Mutations in a minibinder against a Leptospiraceae oxidoreductase

The target is a short chain dehydrogenase/reductase domain protein from Leptospiraceae.

Target sequence: MILPKFKKLQLGRLVFIASSLSIVGSANSVAYSASKHSLIGFVKSLSDEWGPFGITSNAVSPGYIETSMGIQEDQVPDHRNKIIQMTPMRKIASTYEIARVVSFLLNKESSYINGANWTVDGGITAI

Starting binder sequence: SEEALQVVKEIMEVVEEVKETFAELKRKNPHLPFDMHMEFDEEELIEVAEEGTEEALEYLKNVKGFVENLLNMFRAMLAAQ

Nothing here was measured in a lab: the structures and the effects of mutations are all computed predictions.

In step 1, Met38 to Ile with Tyr59 to Phe is predicted to render the binder more potent. On the binder's strand, Ile38 keeps the contact with target Leu14. On its third helix, Phe59 gives up tyrosine's hydrogen bond to the backbone of target Phe53, but adds target Ile2 and Leu11 to its contacts with Phe6, Leu9 and Phe53. This greasy patch may suit a ring without a hydroxyl, though either mutation could be responsible. Both are carried forward.

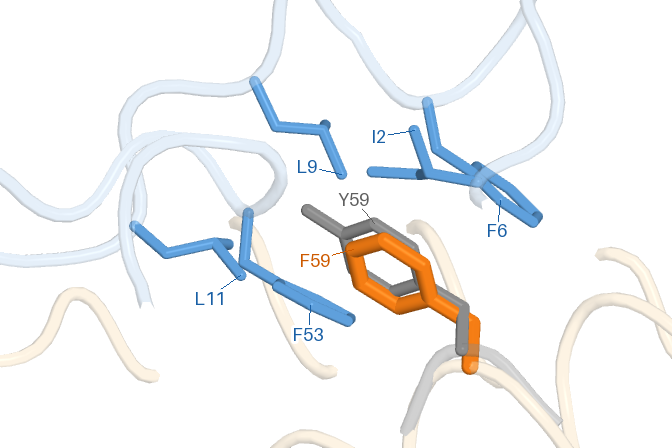
Tyr59 to Phe, with the old side chain gray, the new one orange, and target Ile2, Phe6, Leu9, Leu11 and Phe53 blue. Throughout, dashed lines are the polar contacts of just the one model drawn; the discussion ignores those that don't recur across predictions.

Step 2 makes Phe66 to Asp and Met73 to Glu, both on the third helix. Predicted affinity: much worse. Phe66 lies against target Trp50 and Phe53, whereas Asp66 hydrogen bonds to Trp50 and sits near the like charge of target Glu49. Glu73 trades contact with target Phe42 for a hydrogen bond to Ser38. Repulsion and lost nonpolar contact probably outweigh the new bonds.

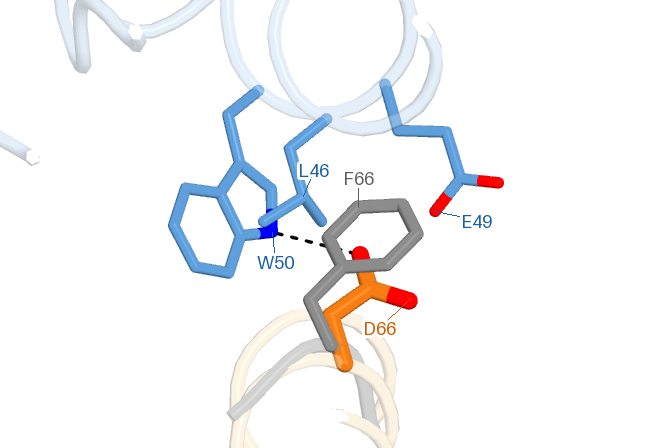
Phe66 to Asp near target Leu46, Glu49 and Trp50, with the old binder overlaid on the new pose.

In step 3, the strand mutations Phe34 to Met and Met36 to Tyr sharply decrease the binder's modelled affinity. Phe34 rests on target Phe16 and Leu39, while Met34 only grazes target Lys36. Tyr36 still meets target Phe16, so losing the ring at 34 is the likelier cause.

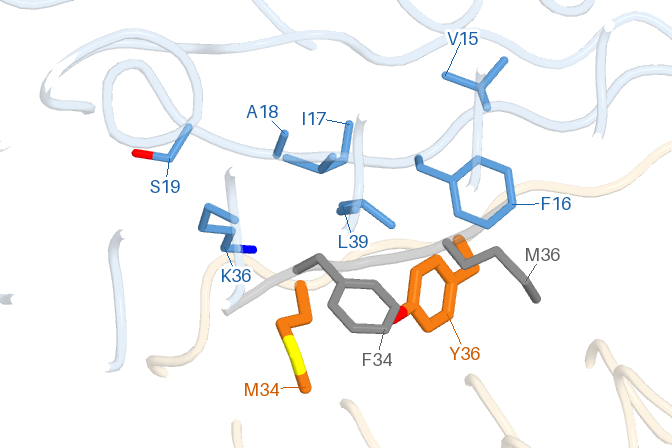
Phe34 to Met and Met36 to Tyr, with target Val15 through Ser19, Lys36 and Leu39.

Against the best design so far, step 4, His37 to Val with Phe66 to Asn, is predicted to give a better binder. Val37 keeps the backbone hydrogen bond to target Val15 and the contact with Leu106, but no longer reaches Ile17 or Val102. Asn66 touches target Trp50 and lets go of Phe53, while binder Leu32 gains a backbone hydrogen bond to target Ser19. Valine's preference for strands may help, but the contacts do not clearly explain the gain. Both mutations are kept.

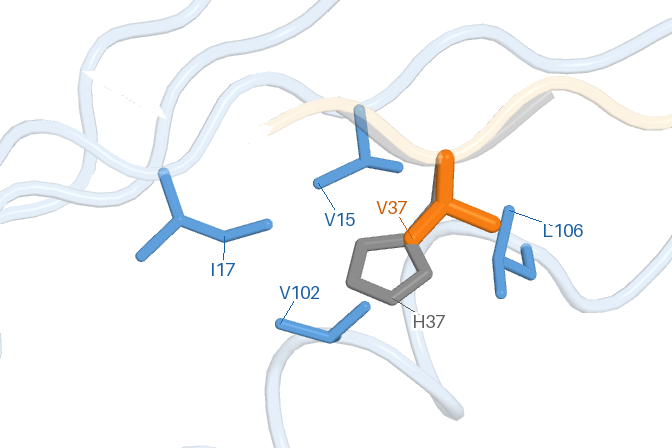
His37 to Val beside target Val15, Ile17, Val102 and Leu106.

In step 5, Leu70 to Asp with Met73 to Gln is expected to render the binder far less potent. Leu70, on the third helix, covers target Phe42 and Trp50. Asp70 hydrogen bonds to that tryptophan but leaves Phe42 and approaches target Glu49, and Gln73 hardly reaches Phe42. As in step 2, an acid seems poorly suited to an aromatic surface bordered by glutamate.

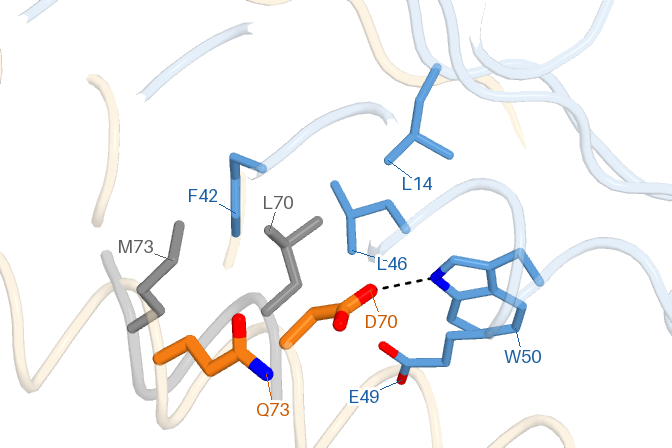
Leu70 to Asp and Met73 to Gln, with target Leu14, Phe42, Leu46, Glu49 and Trp50.

Step 6 makes Asp35 to Leu and Val37 to Phe. Computed affinity: much worse. Both positions keep their backbone pairing with the target strand, and Phe37 adds contacts with target Ile17 and Val102. However, binder Leu32 and Pro33 lose their hydrogen bonds to target Ser19, so the new side chains may displace the neighbouring loop.

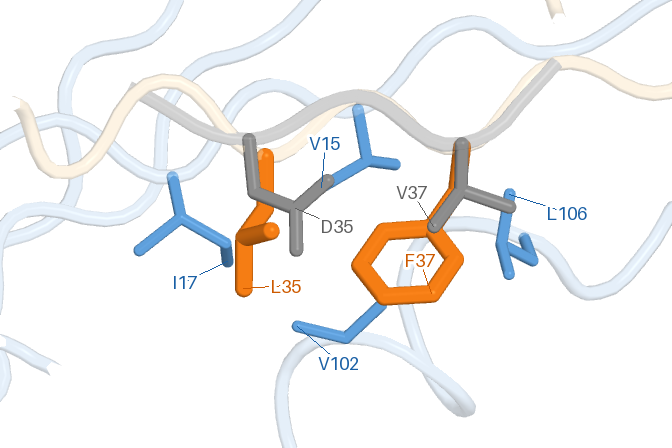
Asp35 to Leu and Val37 to Phe, with target Val15, Ile17, Val102 and Leu106.

In step 7, Phe34 to Ile and Met73 to Leu greatly decrease predicted affinity. Leu73 still meets target Phe42. Ile34 retains target Leu39 but misses Phe16, and the binder's loop loses hydrogen bonds to target Ser19. Being hydrophobic may not be enough at position 34.

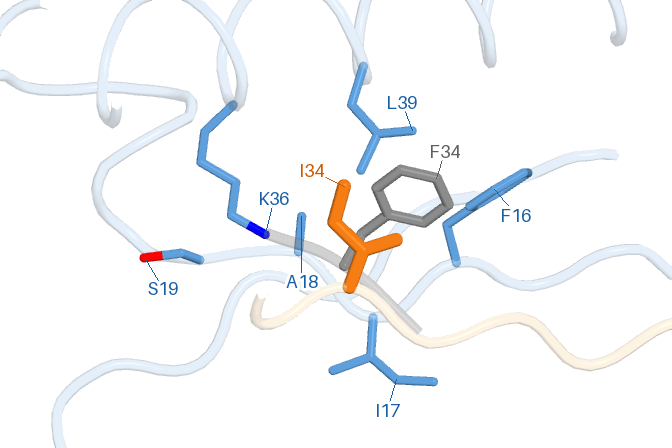
Phe34 to Ile, with target Phe16 through Ser19, Lys36 and Leu39.

Against the best design so far, step 8, Leu32 to Ile with Phe34 to Tyr, is predicted to leave a far poorer binder. In the loop, Ile32 makes no lasting contact and Pro33 comes away from target Ser19 and Ser35. Tyr34 lies on target Lys36 and Leu39 and leaves Phe16, perhaps because its hydroxyl does not fit where phenylalanine sits.

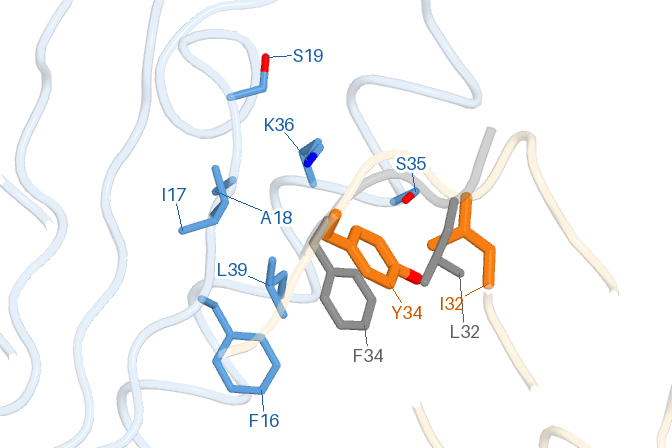
Leu32 to Ile and Phe34 to Tyr, with target Phe16, Ser19, Ser35, Lys36 and Leu39.

In step 9, Glu39 to Asp with Asn66 to Arg leaves predicted potency about the same. Asp39 keeps its backbone bond to target Arg13 but loses Leu106. Arg66 adds a salt bridge to target Glu49 and contact with Phe53. The effects may cancel or both be small, and neither mutation is kept.

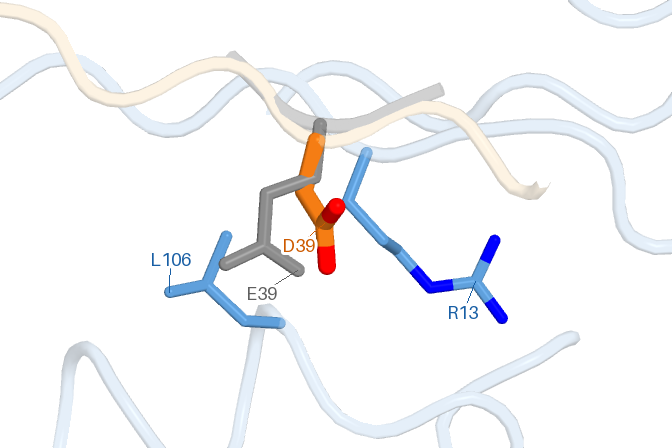
Glu39 to Asp beside target Arg13 and Leu106.

Step 10 makes Phe34 to Tyr and Val37 to Ile. Modelled affinity: worse. Ile37 makes the same contacts as valine. Tyr34 leaves target Phe16 and Leu39 and only brushes Ile17 and Lys36, while the loop again loses its bonds to target Ser19. This points toward the tyrosine, although it is never tested alone.

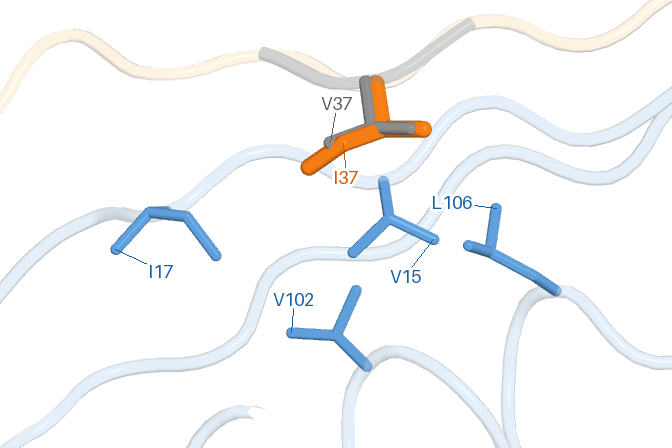
Val37 to Ile, with target Val15, Ile17, Val102 and Leu106.

In step 11, Glu44 to Asp and Phe59 to His decrease the binder's expected affinity. On the second helix, the shorter Asp44 holds the salt bridge to target Lys108 but loses the hydrogen bond to the backbone of Gln10. His59 keeps target Phe6 and Phe53 while losing Ile2, Leu9 and Leu11. A smaller, polar ring plausibly covers that patch less well.

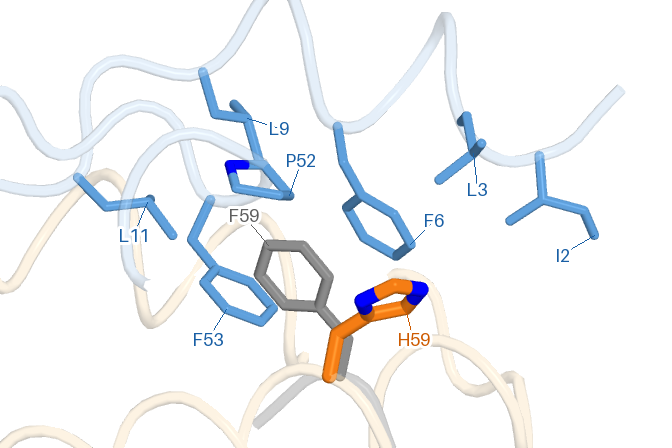
Phe59 to His, with target Ile2, Phe6, Leu9, Leu11 and Phe53.

Against the best design so far, step 12, Pro33 to Phe with Glu39 to Lys, is predicted to leave binding about unchanged. The loop exchanges hydrogen bonds to target Ser19 for one to Lys36. Lys39 loses target Leu106 but stays paired with Arg13. Charge at 39 seems to matter little, and lost Ser19 bonds alone may not explain the earlier declines. Neither mutation is kept.

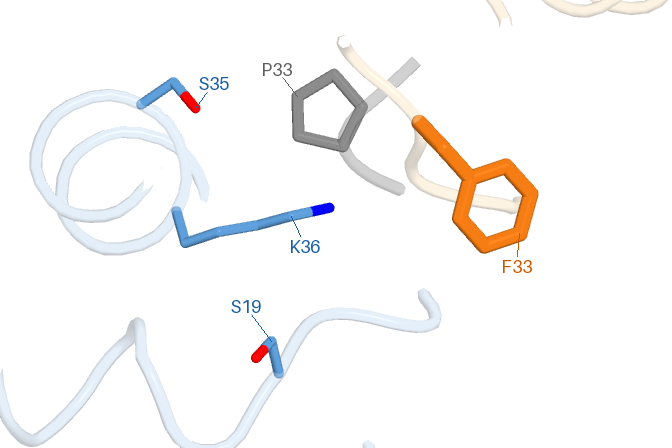
Pro33 to Phe near target Ser19, Ser35 and Lys36.

In step 13, Asp35 to Glu with Ile38 to Phe is computed to render the binder less potent. Glu35 meets target Ile17 just as aspartate does. Phe38 keeps target Leu14 and reaches Trp50, but binder Phe40 loses its own contact with that tryptophan. The two binder rings may compete for space.

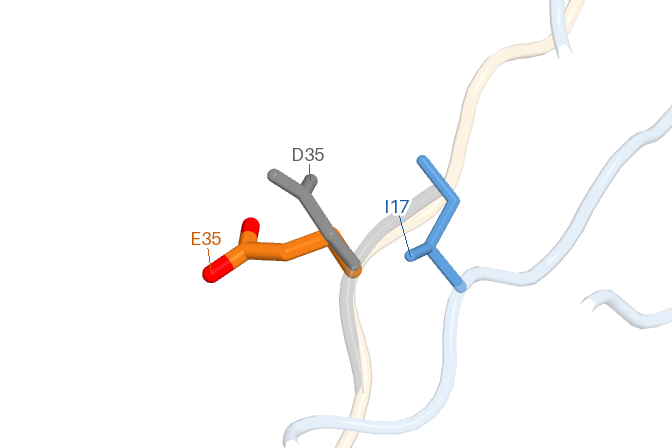
Asp35 to Glu beside target Ile17.

Step 14 makes Ile38 to Phe and Leu70 to Tyr. Predicted affinity: much worse. Ile38 normally touches target Leu14, and Leu70 touches target Phe42 and Trp50. The mutant cannot be placed reliably on the target, so crowding by the larger rings is only a guess.

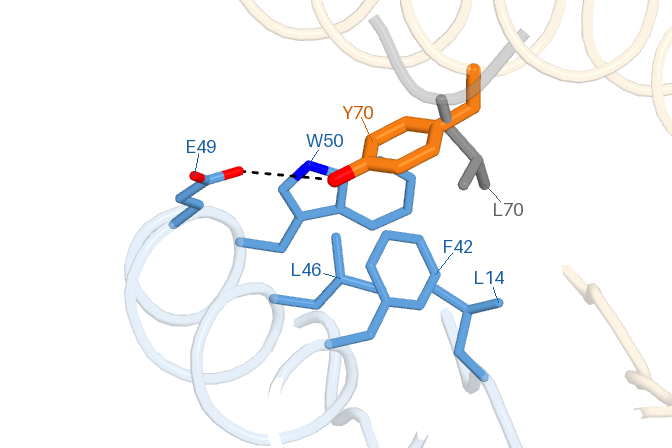
Leu70 to Tyr, with target Leu14, Phe42, Leu46, Glu49 and Trp50.

In step 15, Phe40 to Trp and Glu51 to Asp sharply decrease modelled affinity. At the strand's end, Trp40 still touches target Trp50 and Ile55. On the second helix, Asp51 keeps the salt bridge to target Lys5 but no longer lies against it. Tryptophan may be too bulky, but these modest contact changes do not explain so large a drop.

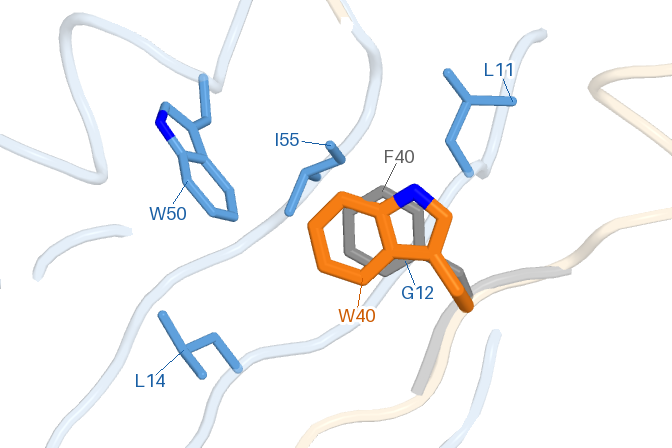
Phe40 to Trp, with target Leu11, Gly12, Leu14, Trp50 and Ile55.

Against the best design so far, still that of step 4, Asn62 to Thr with Asn66 to Leu in step 16 is predicted to give a better binder. Thr62 keeps the third helix's contact with target Phe53, and Leu66 spans target Trp50 and Phe53 where asparagine meets only Trp50. Leucine plausibly suits these rings, but Phe66 and Arg66 also touch both, so reach alone is not the explanation and Thr62 may contribute. Both mutations are kept.

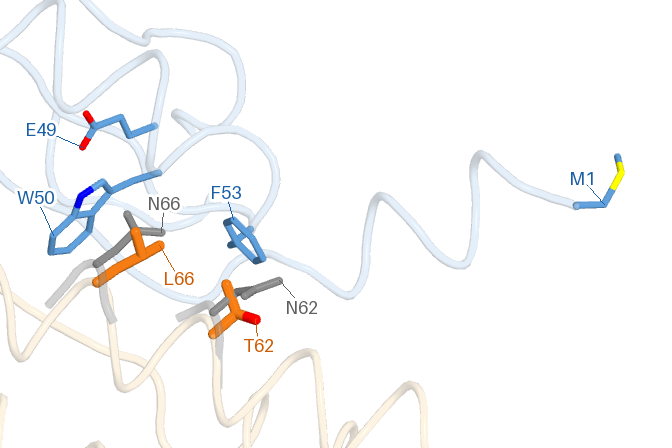
Asn62 to Thr and Asn66 to Leu, with target Met1, Glu49, Trp50 and Phe53.

The step 16 design is the best overall and is predicted to bind far better than the start, with a confidently modelled interface. It carries His37 to Val, Met38 to Ile, Tyr59 to Phe, Asn62 to Thr and Phe66 to Leu.

Final binder sequence: SEEALQVVKEIMEVVEEVKETFAELKRKNPHLPFDMVIEFDEEELIEVAEEGTEEALEFLKTVKGLVENLLNMFRAMLAAQ

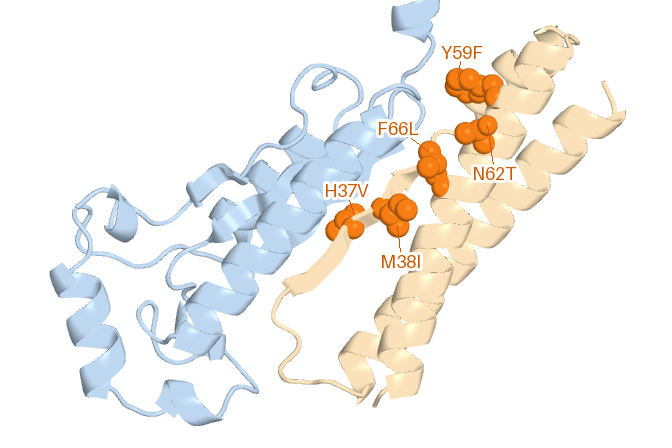
The final complex, with the target pale blue, the binder pale orange and side chains that differ from the start as orange spheres.

The predictions favor a binder strand that pairs through the backbone of positions 35, 37 and 39 with target Ile17, Val15 and Arg13. Side chain preferences are inferences, since every step changes two residues. The best supported is phenylalanine at 34, where methionine, isoleucine and tyrosine all lose target Phe16. The favored strand also has Asp35, Met36, compact Val37 and Ile38, and Phe40, while binder positions 33 and 39 look tolerant. Beyond the strand, binder Asp41 and Glu44 pair with target Lys108.

On the third helix, the predictions favor Phe59 against target Leu9, Leu11 and Phe53, followed by Thr62, Leu66, Leu70 and Met73 along target Phe53, Trp50 and Phe42. Position 66 accepts varied side chains. The changes to avoid are acids at 66 or 70 near target Glu49, replacing Phe34, a polar ring at 59, and added aromatic bulk at 37, 38, 40 or 70.